Student: What is the target, and where does the binder sit?

Tutor: It is a YCII-related domain-containing protein from Pseudomonadota, possibly just one domain of it. The site combines helices, strands and loops, with both hydrophobic and charged side chains.

Student: The target sequence is: MQFLALYTADSMGPPDAEHMKKMGALIDKQKKAGKLISTGGLKLRDKNGLRIRQKNGAATIENGGAAWAGATGWALLQAETREELVADVKEFLAVAGDGVSEVIEISDAPPEMKS

The starting design, a 94-residue minibinder, is: GPFTPEEQREADRLREELLRLAREQGEEMYEYMRRQAEELVSITDVREIQAFWQAHQFNFIGFLKDRGIDEGWEEIFDQMGKLFEAVLEFRERQ

Predicted starting complex, target first:
Amino acid sequence: MQFLALYTADSMGPPDAEHMKKMGALIDKQKKAGKLISTGGLKLRDKNGLRIRQKNGAATIENGGAAWAGATGWALLQAETREELVADVKEFLAVAGDGVSEVIEISDAPPEMKS
Amino acid sequence: GPFTPEEQREADRLREELLRLAREQGEEMYEYMRRQAEELVSITDVREIQAFWQAHQFNFIGFLKDRGIDEGWEEIFDQMGKLFEAVLEFRERQ
Repeated sequence: MQFLALYTADSMGPPDAEHMKKMGALIDKQKKAGKLISTGGLKLRDKNGLRIRQKNGAATIENGGAAWAGATGWALLQAETREELVADVKEFLAVAGDGVSEVIEISDAPPEMKS
Repeated sequence: GPFTPEEQREADRLREELLRLAREQGEEMYEYMRRQAEELVSITDVREIQAFWQAHQFNFIGFLKDRGIDEGWEEIFDQMGKLFEAVLEFRERQ
């Protein structure tokens, strides 16, 4: 099963180099274990996000919104069980710090697309 | 708003030191940090600055790993932190 995770930090303080070493080691560990597919940073949705709506063949652009508006990190995760997923996210939060990971299961691709 | 002349001088000093350190590591590090510093100093919203710094940890780790950089990055990261702290302080005064 694959999941999209969005991380919002409670603390707005800067990470230091020691924190960066721990985060880098965790990313290496979880990638090697097949638990982390990819990760990166996000800009704020309410400042840098947009919604593009199509109605009757016409497209309009709308700025932001409240959902995941404070998230600054994203990850694509892989786990065989919900319990494994929760454990892997807890391990991430122990390094990343106090905050919220919002996790949504991604619909599986058909098996022929995976080969 | 724009930085005061005093704030601009301090931001320029910190940015110049950052880019000096980054160039010692290499051209790819220099270009990466030049772009990051340019973006940081252009942000006027305090929440955006804080979010940029939170996101920077993930993006910089990705940059290092993609290029196999194991050493010499810590001083560059700490200098970027000094620039972040200064810009955040200057924008909080506005």

How are its variants judged?

Tutor: Structures and outcomes alike are computed, not measured, with a model's interface score standing in for binding. Each variant is made from the running best, and its substitutions are kept only if it ranks higher.

Student: What do E39→Q, E48→K and Q57→L do to the binder?

Tutor: The variant ranks lower. Q39 gives up the salt bridge to target K43, and L57 trades a hydrogen bond to target H19 for contact with M20. K48 gains a salt bridge to target D46, which apparently cannot compensate.

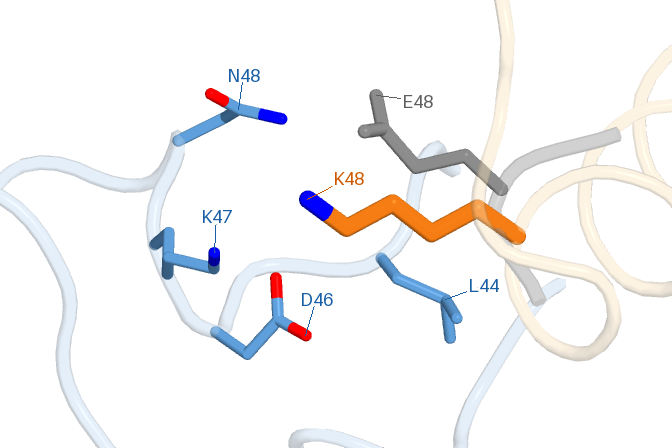
E48→K near target L44, D46 and K47, with the old side chain gray, the new one orange and target residues blue. These views use one predicted model apiece and draw its polar contacts as dashes; the text follows the consensus of the predictions, so the two can differ.

Student: And A51→W?

Tutor: It ranks about level, so alanine stays. Alanine touches target L44, while tryptophan also reaches M12, K43 and G70 to T72, hydrogen-bonding to the A71 backbone. Binder F58 loses target Y7 and M23, which may cancel the gain.

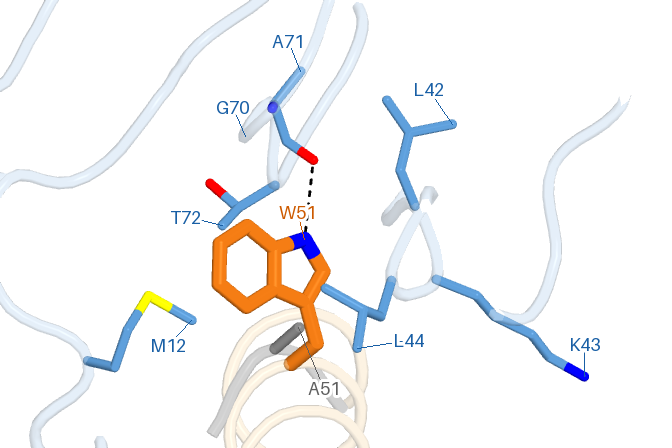
A51→W among target M12, K43, L44, A71 and T72.

Student: What about W53→V, E74→L and F77→M?

Tutor: Together they are predicted to weaken binding. V53 keeps its contacts, but L74 cannot form a salt bridge with target K21. Where F77 covers target P15, D16, A17 and M20, methionine holds only M20. Either loss could matter.

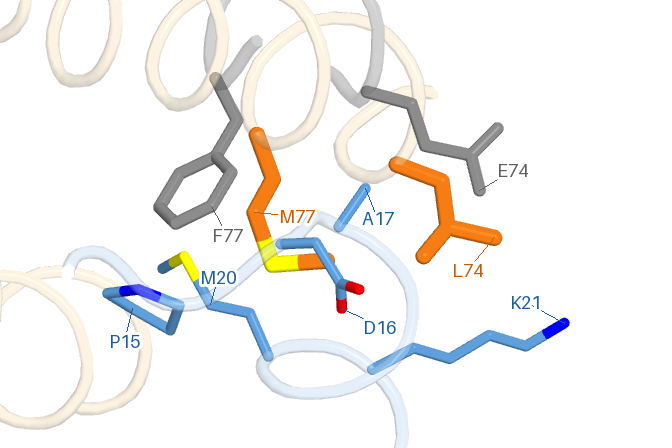
F77→M and E74→L beside target P15, A17, M20 and K21.

Student: How does F60→H fare?

Tutor: It is inferior by the score. Phenylalanine rests against target M20, whereas histidine makes no lasting contact. A polar ring is probably a poorer partner for methionine.

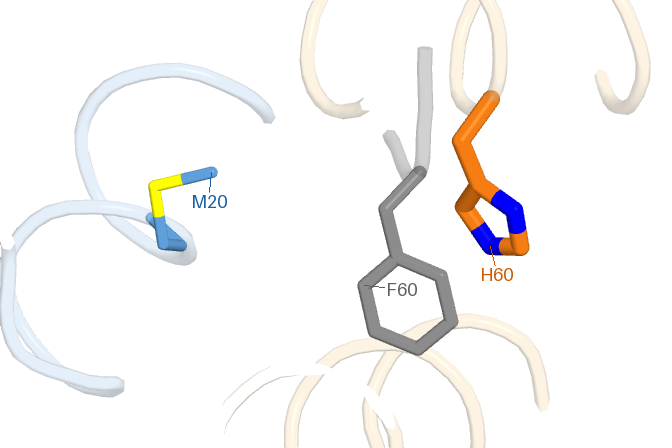
F60→H next to target M20.

Student: And D45→E?

Tutor: The rank is essentially unchanged, and aspartate stays. Both acids pair with target K47, so this binder loop seems to tolerate the extra length.

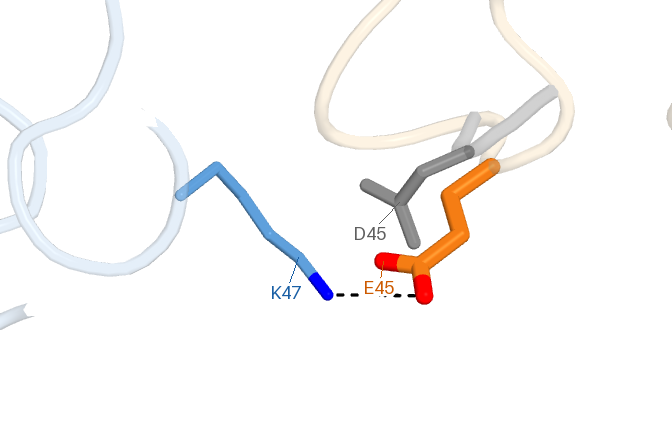
D45→E facing target K47.

Student: What happens with R47→P, E48→R and E74→S?

Tutor: This combination ranks lower. P47 loses arginine's contacts with target L44 and D46, although R48 takes over the D46 salt bridge. S74 only grazes target K21, and binder E39 lets go of target K43. The blame cannot be pinned on one substitution.

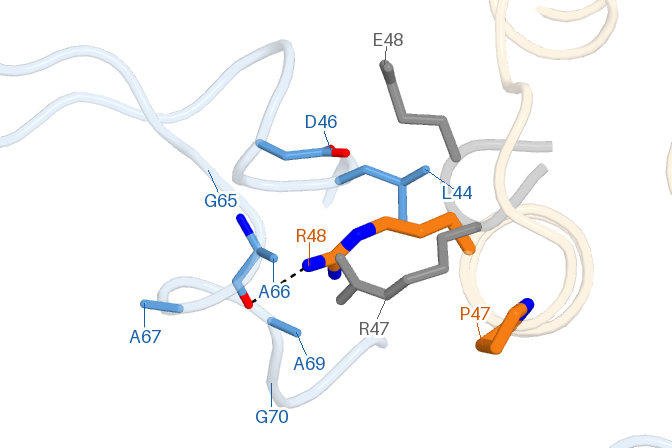
E48→R and R47→P near target L44, D46 and A66.

Student: And R47→L alone?

Tutor: The prediction is weaker binding. Arginine lies along target L44 and pairs with D46, while leucine just brushes M12 and L44. Both reach and positive charge appear useful here.

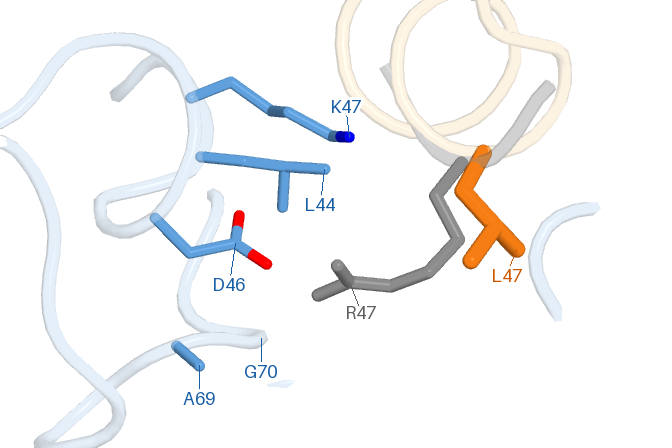
R47→L by target L44 and D46.

Student: How about Q57→K, K65→L and E85→L?

Tutor: This variant ranks higher and becomes the running best. Position 57 shifts from target P15 and H19 to M20. L65 gives up lysine's salt bridge to target D28 but lies against I27 and D28. L85 settles on target P15, where glutamate only skimmed P14. Added hydrophobic packing may explain the gain, though no substitution can take sole credit.

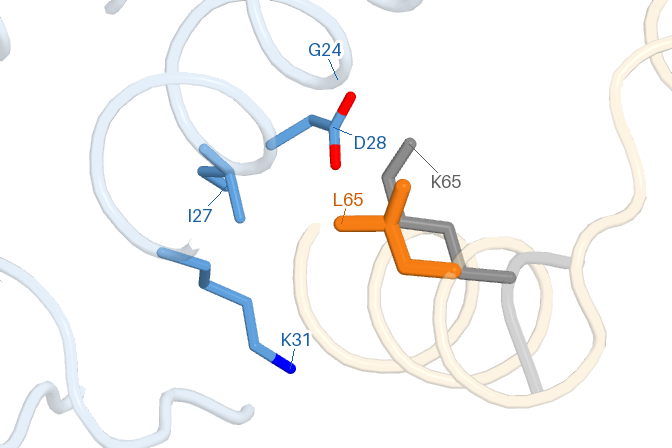
K65→L alongside target G24, I27, D28 and K31.

Student: What do F58→M, D66→Y and F77→H give?

Tutor: They are predicted to weaken binding greatly. F58 fills a pocket lined by target Y7, M23, G40, G73 and F92, of which methionine keeps only G40. Y66 drops a salt bridge to target K31, and H77 loses target D16. The underfilled pocket is a plausible cause, but all three could contribute.

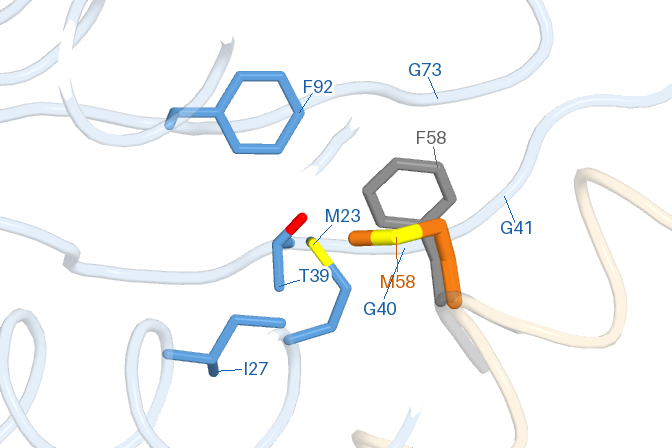
F58→M among target M23, G40, G73 and F92.

Student: And Q50→M, N59→A and W73→Y?

Tutor: By the score, that variant is inferior. M50 adds target G13 to its contact with M12. However, A59 cannot make asparagine's hydrogen bond to the target G41 backbone, and Y73 loses tryptophan's hold on target M20 and K21. Those losses probably outweigh the addition.

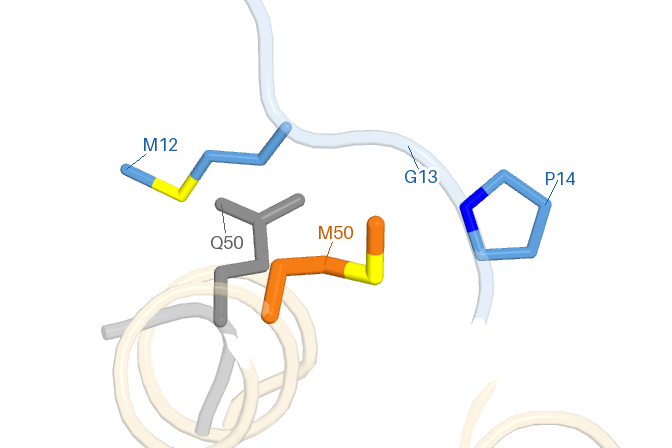
Q50→M beside target M12, G13 and P14.

Student: What about Q50→S?

Tutor: It ranks below the running best. Both side chains touch target M12, so the contacts leave the drop unexplained.

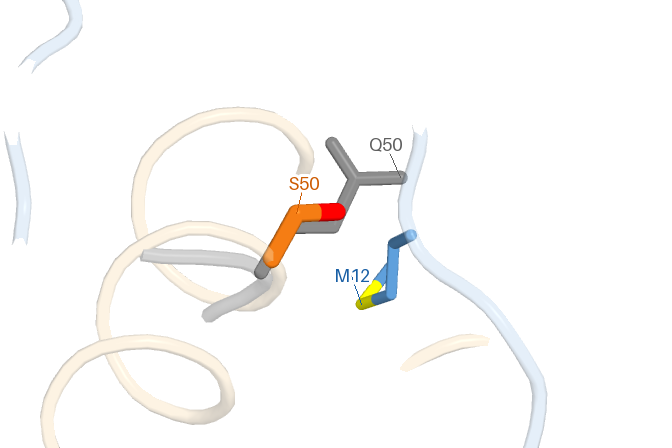
Q50→S next to target M12.

Student: And H56→F?

Tutor: This is predicted to strengthen binding, and it is carried forward in the new running best. Neither residue makes lasting contact with the target, so the interface offers no explanation. Phenylalanine might stabilize the binder's third helix, but that is conjecture.

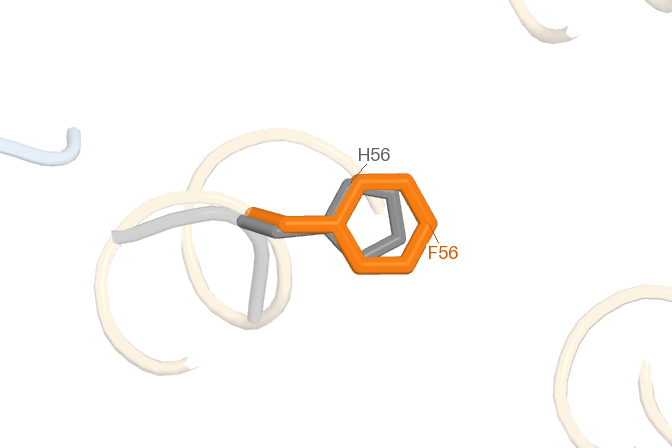
H56→F, with no target residue close enough to be drawn.

Student: How do I49→V, K57→M and L65→D fare?

Tutor: The set ranks lower. Position 49 stays clear of the target, and M57 touches target M20 as lysine does. D65 gains a salt bridge to target K31, but loses the packing on I27 and sits near the like-charged D28, which may be the larger effect.

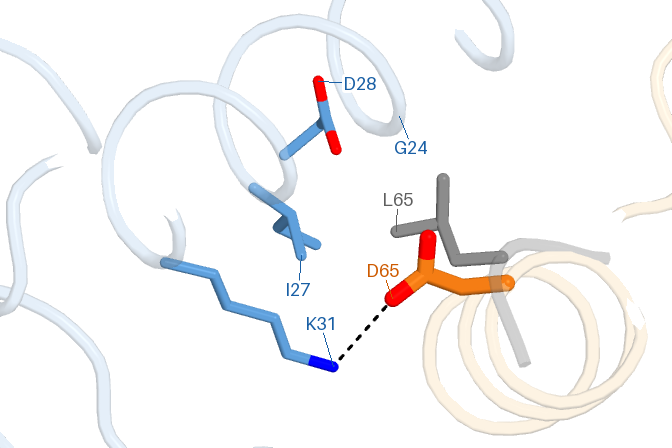
L65→D near target I27, D28 and K31.

Student: What does A51→F do?

Tutor: It is inferior to the running best by the score. The ring goes beyond target L44 to M12, K43, G70 and T72, so extra contact alone does not help. It lacks tryptophan's backbone hydrogen bond, which might account for their different outcomes.

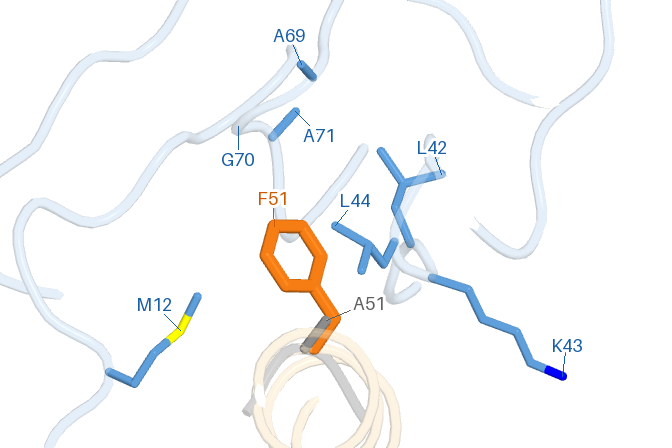
A51→F among target M12, K43, L44 and G70.

Student: And A51→L with L65→T and D66→Q?

Tutor: That variant ranks far lower. L51 adds target T72, but T65 leaves target I27 and D28, and Q66 loses a faint contact with target K31. Binder D45 and R47 also lose their salt bridges to target K47 and D46, suggesting a disturbance beyond the substituted positions.

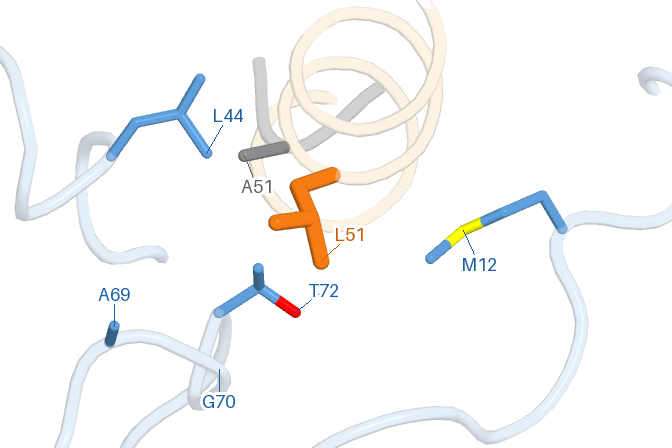
A51→L near target M12, L44 and T72.

Student: What about E39→F, R47→S and F84→Y?

Tutor: Binding is predicted to weaken. F39 still touches target K43 but cannot pair with its charge. S47 loses the salt bridge to target D46, and Y84 keeps target P15 but not M12. This fits the earlier cost of replacing binder R47, without isolating it.

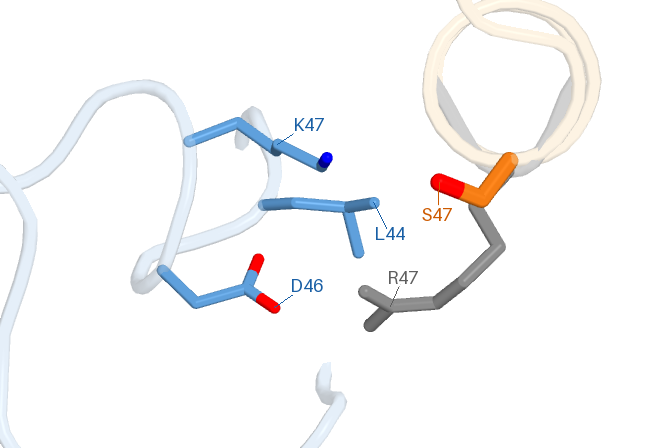
R47→S by target L44, D46 and K47.

Student: And F77→W?

Tutor: It is far inferior by the score. Tryptophan keeps target A17 and M20 but loses P15 and D16, while binder F60 and W53 lose target M20 and M12, respectively. Methionine and histidine also covered less here, so phenylalanine's particular shape seems to matter.

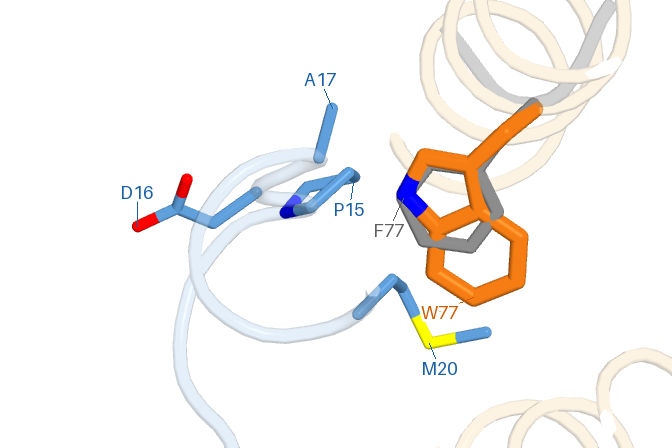
F77→W against target P15, D16, A17 and M20.

Student: How does E74→N fare?

Tutor: It ranks lower. Glutamate forms a salt bridge with target K21, which the shorter, neutral asparagine hardly reaches. That pairing seems worth the nearby like charge of target E18.

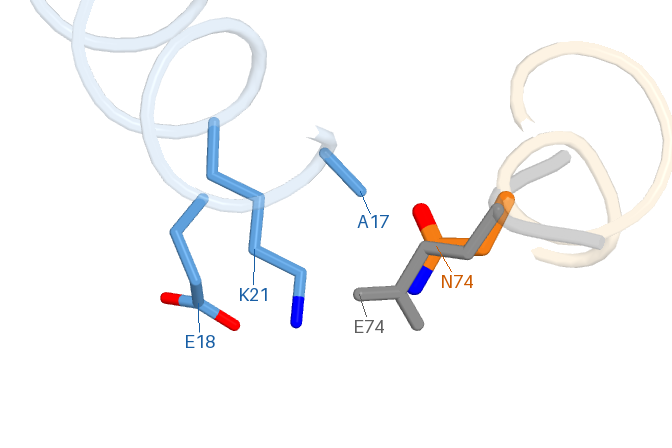
E74→N near target A17, E18 and K21.

Student: Which design is best overall?

Tutor: The one carrying H56→F, Q57→K, K65→L and E85→L. It ranks far higher than the start, and its interface is predicted with confidence.

Its sequence is: GPFTPEEQREADRLREELLRLAREQGEEMYEYMRRQAEELVSITDVREIQAFWQAFKFNFIGFLLDRGIDEGWEEIFDQMGKLFLAVLEFRERQ

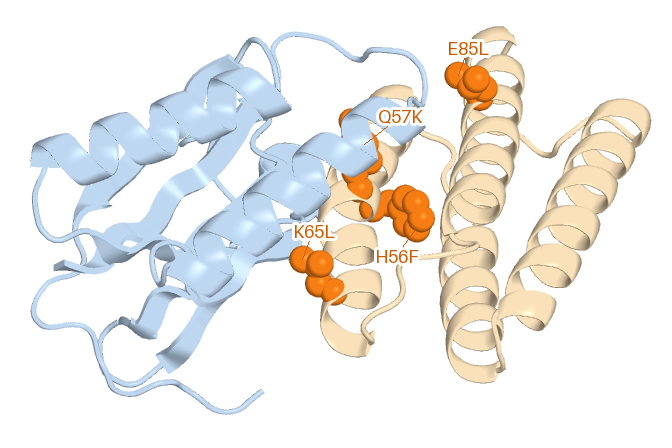
The whole final complex, with the target pale blue, the binder pale orange and side chains that differ from the start as orange spheres.

Student: So what does this target want from a binder?

Tutor: The predictions favor a hydrophobic center on the binder's third and fourth helices. F58 fills the pocket by target Y7, M23 and F92, while F60, I61, W73 and F77 gather around target M20. Phenylalanine is preferred at 60 and 77, though the evidence for F58 and W73 comes only from combined substitutions. K57, L65 and L85 are favored as a set, and F56 helps without touching the target.

Around that center, the predictions favor complementary polar groups: binder R47 for target D46, binder E74 for target K21, acids at binder 39 and 45 for target K43 and K47, and binder N59 for the target G41 backbone. Glutamine suits position 50, and alanine suffices at 51.

They disfavor removing the charge at binder 47 or 74, putting histidine at 60 or tryptophan at 77, and probably placing an acid beside target D28. Bulk added merely to touch more of the target brings no predicted gain at 51.